User: A tryptophan flanked by two prolines sits in a loop of my target, dTDP-4-dehydrorhamnose 3,5-epimerase from Eubacteriales. What does this protein want from a 67-residue minibinder?

Target: MYKINKTNIEGPIEIIPNIFTDHRGVSIKPFHSDTFKRLGLEYDFNEDLMVTSNKGVLRGLHLQKPPYEQAKLIYCVKGSIFDVAVDVRKESLTYGQYACFYIDAKKHNIVYIPAGFAHGYLVIEDDTTVIYKMSSIYSPSHEDGIRWDSINIPWPIKEPILSEKDNKLPPFNSFISEF

Starting binder: GRRRRRRREVVIEEEVNDDNYAEALKKIYEKGQEISSSSSSSYSFSWFFDPETGKMVLLLKVTVYSD

Structure prediction before any mutation:
């Protein structure tokens, strides 16, 4: 059903779905609740977000604090991103380390990020559209984040385009995790 | 317990700059997919300055496990 690629960090994974092709085109199932349940992944997603951005835009690193923590399922319907998850689980052997992924609509790959991670991405192509499925709805009073350049993430460019809010996020060395 | 897992690591490198990073990421991911054919793989992206060439390099380490 799904091929799973892991990282050196327990939790975040790349998911490669079965790809069904016929004379009309292509279909994939980015999410299947019974299969996600059997794999021990979050399977109760309560909010979807669709974002379109141009090459060089960086969004993140974002999370929501308990009890509004979020597992996320992330994929592109057009274009591609360099995607990053930073482990902020206080008791994790990999706290402060990160996993990176390349997500591309033409590859049909999907990334799952459990709760306890700060998330962000760099947009690789113009007119890239990213879909998020999230386990908890947006809660502005529970927003938290880490500045993109404060944790040695191997972003492939030096001067990404950020929102003012994202540019003002605290550095990792002053971040206080509630996970 | 598990028996001793065999592992091999493959390192793939691409020089990067603001003009080519999209192509470099696509290329390095495709090479990584060719090496990784099972669910027992892990990927690690990093970058470094190469003092021999004077250029920034994107690195993908692919760890492949086999029994």
């Amino acid at each position: 059903m799904y091929k799973i690629n892991k990282t050196n960090i327990e939790g975040p994974i790349e998911i490669i779905p079965n790809i069904f092709t016929d004379h009309r085109g292509v279909s994939i199932k980015p999410f299947h609740s019974d299969t996600f349940k059997r794999l021990g992944l979050e399977y109760d997603f309560n909010e979807d977000l669709m974002v379109t951005s141009n090459k060089g835009v960086l969004r993140g690193l974002h999370l929501q604090k308990p009890p509004y923590e979020q597992a996320k399922l992330i994929y592109c319907v057009k274009g591609s991103i360099f995607d990053v998850a930073v482990d902020v689980r206080k008791e994790s052997l990999t706290y402060g380390q990160y996993a990176c992924f390349y997500i591309d609509a033409k590859k049909h790959n999907i990334v799952y990020i459990p709760a306890g991670f700060a998330h962000g991405y760099l947009v690789i192509e113009d007119d890239t559209t990213v879909i998020y499925k999230m386990s908890s709805i947006y809660s502005p009073s529970h927003e938290d984040g880490i500045r993109w350049d404060s944790i040695n993430i191997p972003w492939p460019i030096k001067e990404p385009i950020l929102s003012e809010k994202d540019n003002k996020l605290p550095p990792f060395n002053s971040f206080i995790s509630e996970f | 317990g598990r028996r001793r897992r065999r592992r091999r690591e493959v390192v793939i490198e691409e020089e990067v700059n603001d003009d080519n990073y999209a192509e470099a990421l696509k290329k390095i991911y495709e090479k990584g997919q060719e090496i990784s054919s099972s669910s027992s793989s892990s990927y690690s992206f990093s970058w470094f300055f190469d003092p021999e060439t004077g250029k920034m390099v994107l690195l993908l380490k692919v760890t492949v496990y086999s029994d």

Advisor: None of these binders has been made or tested, so structures and binding effects alike are predictions. Each mutant is compared with the parent, the best binder so far.

User: The starting binder has no reliable placement, hence no contacts to cite. Would aspartate in place of Glu30 and leucine in place of Tyr43 make binding worse or better?

Advisor: Neither, by prediction. This mutant also lacks a convincing placement, and the parent stays.

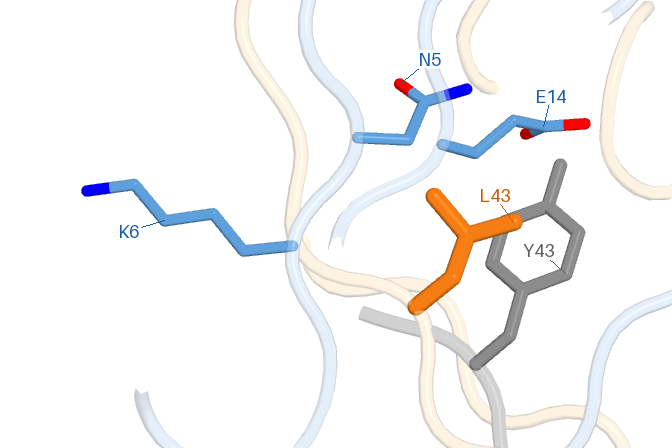
Leucine in place of Tyr43, with the old side chain gray, the new one orange, and target Asn5, Lys6 and Glu14 blue. Here and below, any dashes link polar atoms that lie close in one sampled model; a bond that most other predictions lack is treated as absent in the text.

User: Do tryptophan in place of Tyr21 and glycine in place of Ser37 make a weaker binder?

Advisor: Not weaker, just equivalent as modelled. There is still no settled interface to interpret.

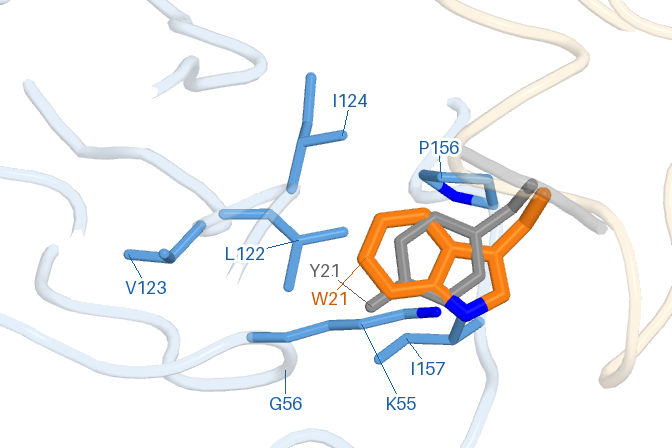
Tryptophan in place of Tyr21, with target Leu122, Ile124 and Pro156.

User: Classify binding with glycine in place of Ser37 and methionine in place of Trp47: increased, decreased or unchanged?

Advisor: Increased, by prediction, and this becomes the parent. The binder now docks, with loop residue Gly37 hydrogen-bonding through its backbone to target Lys3, and second-strand Met47 resting against target Pro154 and Pro156. Flexible methionine may fit those rings better than bulky tryptophan. Gly37 brings no gain in the previous mutant, which points toward Met47, though neither edit appears alone.

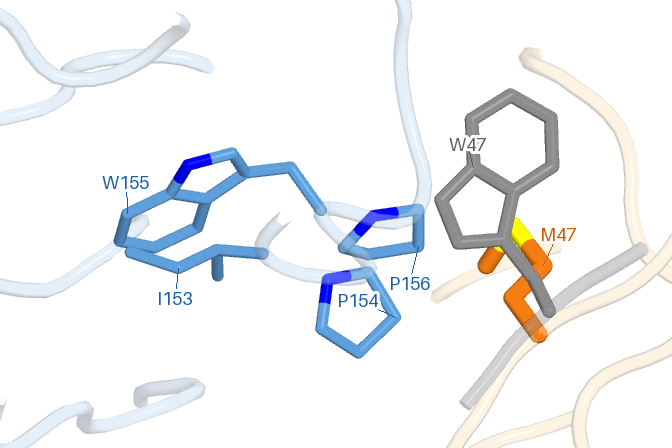
Methionine in place of Trp47, with target Pro154, Trp155 and Pro156.

User: In the binder's helix, Tyr21 contacts target Lys55, Leu122, Ile124, Pro156 and Ile157, while Glu30 forms a salt bridge with target Lys107. Would tryptophan in place of Tyr21, aspartate in place of Glu30 and proline in place of Gly37 be a gain or a loss?

Advisor: Neither is predicted, so the parent stays. Trp21 keeps the same partners and Asp30 keeps the bridge. Pro37 only grazes target Lys3, but binder Ser36 takes over the hydrogen bond, perhaps compensating.

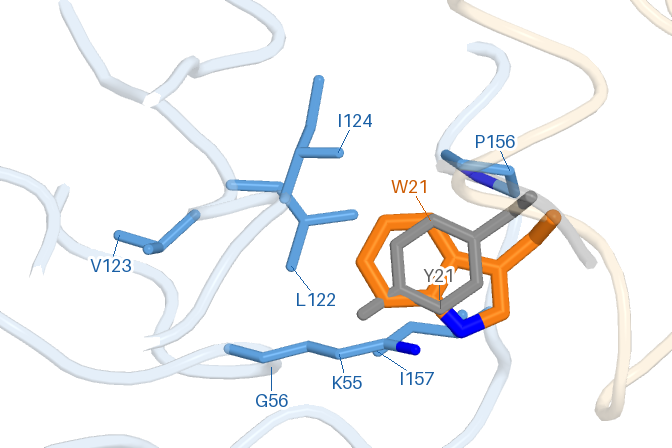
Tryptophan in place of Tyr21, with target Lys55, Leu122 and Ile157.

User: Binder Tyr43 pairs backbone to backbone with target Lys6. Explain what glutamate in place of Tyr21 and alanine in place of Tyr43 do.

Advisor: They severely impair predicted binding, leaving no reliable placement. A charge probably suits the largely hydrophobic patch around Tyr21 poorly, and alanine may weaken the pairing strand.

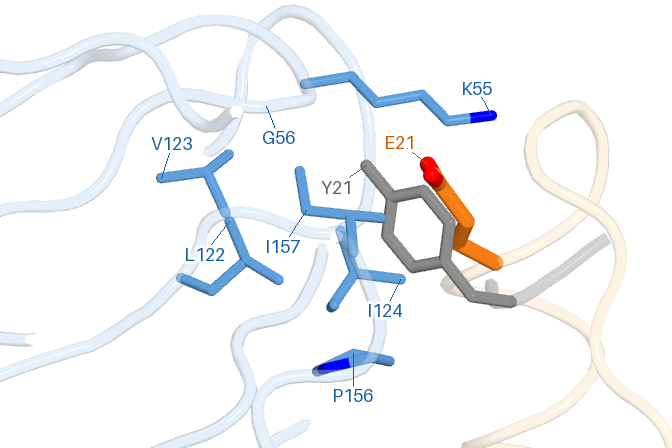
Glutamate in place of Tyr21, overlaid on the parent's pose, with target Leu122, Ile124 and Pro156.

User: Helix residue Leu25 lies against target Phe82, Tyr102 and Ile124, and its neighbour Lys26 brushes that tyrosine. Would valine in place of Leu25 and leucine in place of Lys26 be worse or better?

Advisor: Far worse, as computed, and docking becomes uncertain. Valine is shorter and less comfortable in a helix, although either edit could be responsible.

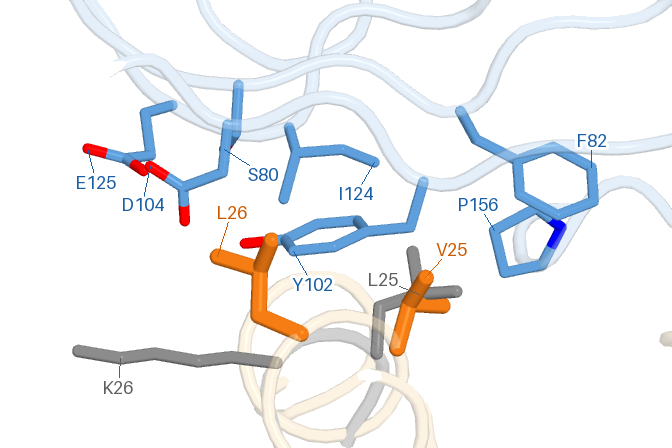
Valine in place of Leu25 and leucine in place of Lys26, overlaid on the parent's pose, with target Phe82, Tyr102 and Ile124.

User: Binder Ser42 hydrogen-bonds to the backbone of target Thr7. Do threonine in place of Ser42 and arginine in place of the bridging Glu30 weaken binding?

Advisor: No, predicted binding is about equal, and neither edit is kept. The bridge to target Lys107 goes, but binder Lys26 finds one with target Glu125, and Thr42 leans on target Lys6 and Thr7. These changes may cancel out.

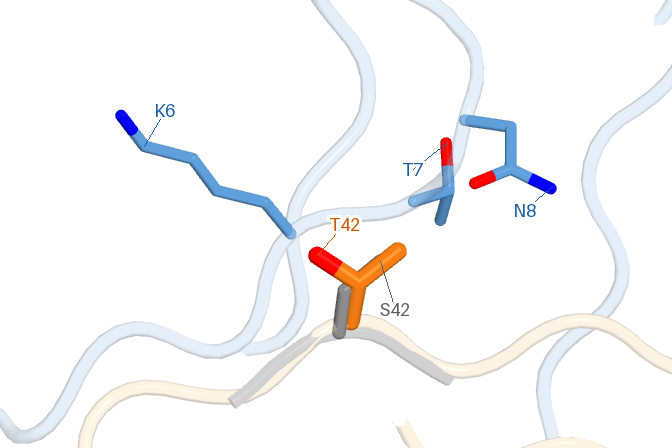
Threonine in place of Ser42, with target Lys6, Thr7 and Asn8.

User: Binder loop residue Asp18 skims target Pro156, Ile157 and Lys158. Helix residue Tyr29 hydrogen-bonds to target Glu14 and Asn109 and touches Tyr102 and Lys107. Classify the effect of phenylalanine in place of Asp18, phenylalanine in place of Tyr29 and glutamate in place of Ser42.

Advisor: Predicted binding is decreased, with no dependable pose. Phenylalanine lacks the hydrogen-bonding hydroxyl of Tyr29, one plausible cause among three edits.

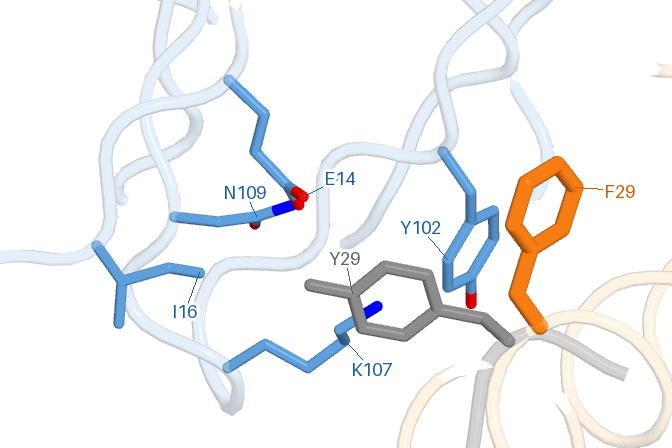
Phenylalanine in place of Tyr29, with target Glu14, Tyr102 and Asn109.

User: Binder Gly37 bonds to target Lys3, which binder Ser39 scarcely reaches. Would isoleucine in place of Gly37 and glutamate in place of Ser39 be a gain or a loss?

Advisor: Neither, as modelled, so the parent stands. Ile37 keeps the backbone bond, binder Ser36 adds another, and Glu39 finds no lasting partner. Side chains seem to matter little here.

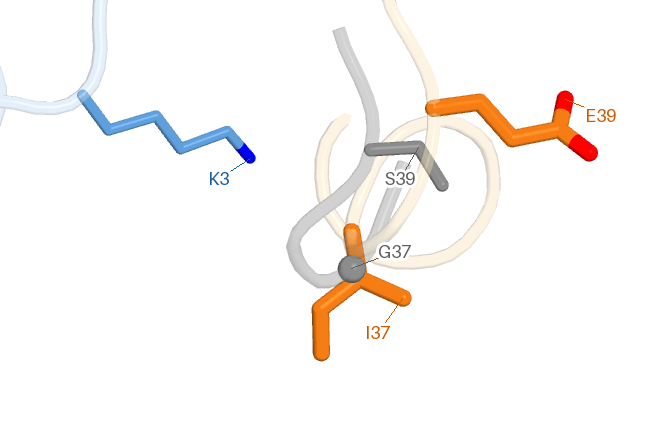
Isoleucine in place of Gly37 and glutamate in place of Ser39, with target Lys3.

User: Helix residue Ala22 sits against target Ile124. What do tryptophan in place of Ala22 and aspartate in place of the strand-pairing Tyr43 do?

Advisor: They sharply impair computed binding, and the placement is no longer trustworthy. Tryptophan may crowd the helix off the target, while aspartate is generally a poor strand former.

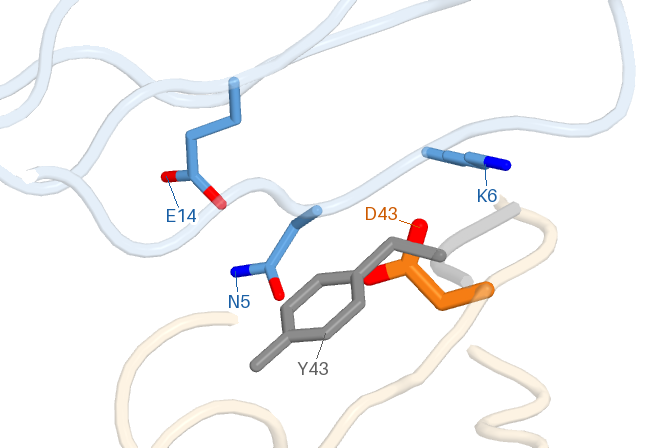
Aspartate in place of Tyr43, overlaid on the parent's pose, with target Asn5, Lys6 and Glu14.

User: Would tryptophan in place of the peripheral Asp18 and methionine in place of the packed Leu25 make binding worse or better?

Advisor: Much worse, by prediction, with no clear docking. The target's aromatic patch may need leucine's branched shape, but the added tryptophan could also interfere.

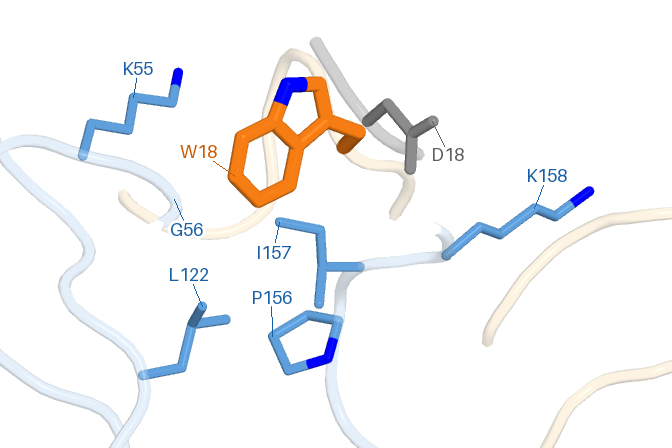
Tryptophan in place of Asp18, with target Pro156, Ile157 and Lys158.

User: Is the binder weaker with lysine in place of Asp18, alanine in place of Tyr21 and phenylalanine in place of Leu25?

Advisor: Yes, it is expected to be far weaker, and has no settled pose. Alanine probably leaves the hydrophobic patch uncovered, and phenylalanine may be too large for leucine's space.

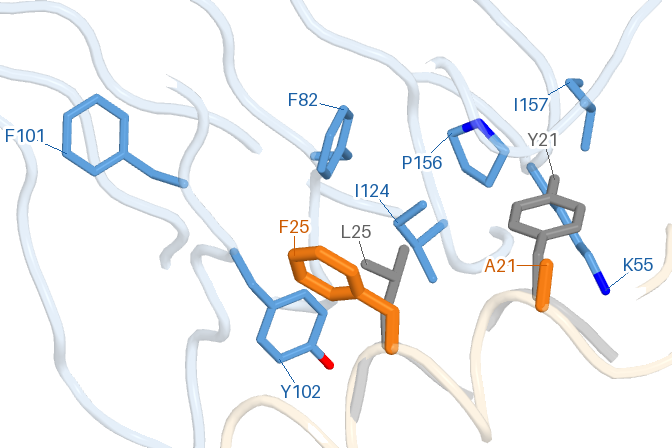
Alanine in place of Tyr21 and phenylalanine in place of Leu25, overlaid on the parent's pose, with target Phe82, Ile124 and Pro156.

User: Binder strand residue Phe45 meets target Phe82 and Cys100. Would tryptophan in place of Tyr21 and tryptophan in place of Phe45 be a gain or a loss?

Advisor: A large predicted gain, making this the parent. Both tryptophans keep their predecessors' partners, while binder Ala22 loses touch with target Ile124, so contacts alone don't explain it. Larger rings may cover the hydrophobic surface more fully. Earlier mutants with Trp21 show no gain, which suggests Trp45 or the combination matters.

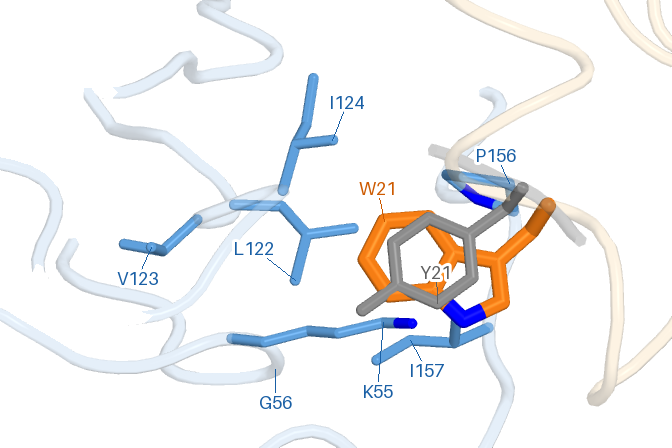
Tryptophan in place of Tyr21, with target Leu122, Ile124 and Ile157.

User: Binder Tyr29 and Gly37 retain their hydrogen bonds, and Ser40 grazes target Ile4. Explain the effect of methionine in place of Tyr29, aspartate in place of Gly37 and tryptophan in place of Ser40.

Advisor: They greatly impair modelled binding. Met29 touches only target Tyr102, Asp37 hardly reaches target Lys3, and Trp40 has no stable partner. Binder Glu30 and Ser42 lose their bonds too. Losing so many polar links probably outweighs new contacts from Trp21 to target Gly56 and from Lys26 to target Glu125.

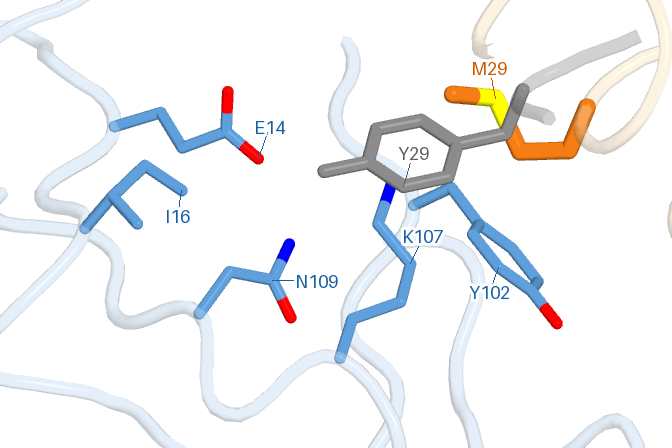
Methionine in place of Tyr29, with target Glu14, Tyr102 and Asn109.

User: The binder's own Glu14, in its first strand, makes no lasting contact, while Ser42 bonds to target Thr7. Would methionine in place of Glu14 and isoleucine in place of Ser42 be worse or better?

Advisor: Better, by prediction, and both carry forward. Ile42 trades the hydrogen bond for packing against target Lys6 and Thr7, and binder Tyr43 now meets target Asn5. Isoleucine favors strands and may steady the pairing. Met14 stays off the interface, though an indirect contribution is possible.

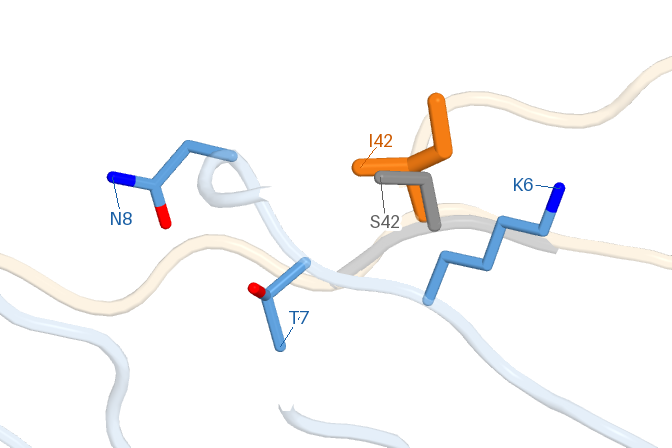
Isoleucine in place of Ser42, with target Lys6, Thr7 and Asn8.

User: Binder Ser40 brushes target Ile4 and Asn5, Ser41 pairs with the backbone of target Lys6, and Tyr65, in the binder's third strand, has no steady partner. Do glutamate in place of Ser40, valine in place of Ser41 and leucine in place of Tyr65 weaken binding?

Advisor: No, it is predicted to be stronger, and all three are kept. Glu40 forms a salt bridge with target Lys6, while Val41 preserves the backbone pairing and adds contact with target Asn5. Leu65 remains unengaged. Complementary charge and a firmer strand may both help.

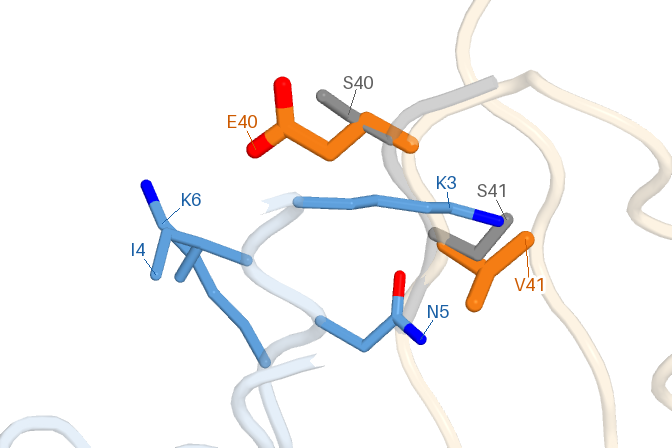
Valine in place of Ser41 and glutamate in place of Ser40, with target Ile4, Asn5 and Lys6.

User: Which design is best overall?

Advisor: That last mutant, which has a confidently modelled interface and is predicted to bind far better than the start.

Final binder: GRRRRRRREVVIEMEVNDDNWAEALKKIYEKGQEISGSSEVIYSWSMFFDPETGKMVLLLKVTVLSD

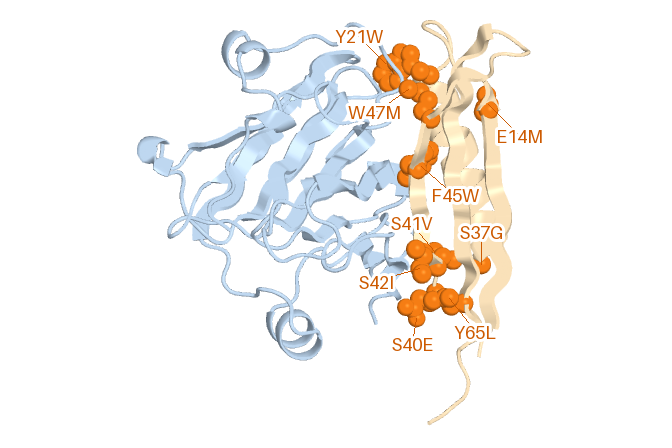
The final complex, with the target pale blue, the binder pale orange and side chains that differ from the start as orange spheres.

User: So what does this target want?

Advisor: The predictions favor a hydrophobic centre: a large aromatic at binder position 21 against target Leu122, Ile124 and Pro156; leucine at 25 against target Phe82 and Tyr102; tryptophan at 45 over target Phe82 and Cys100; and flexible methionine at 47 against target Trp155 and its flanking prolines.

Around it, they favor tyrosine at 29 for target Glu14 and Asn109, glutamate at 40 for target Lys6, and strand-forming valine, isoleucine and tyrosine at 41 to 43 along target Asn5 to Thr7. Binder positions 30 and 39 appear tolerant.

They argue against a small or charged residue at 21, bulk at 22, replacing Leu25 or Tyr29, and alanine or aspartate at 43. Each warning is an inference, since every mutant combines edits.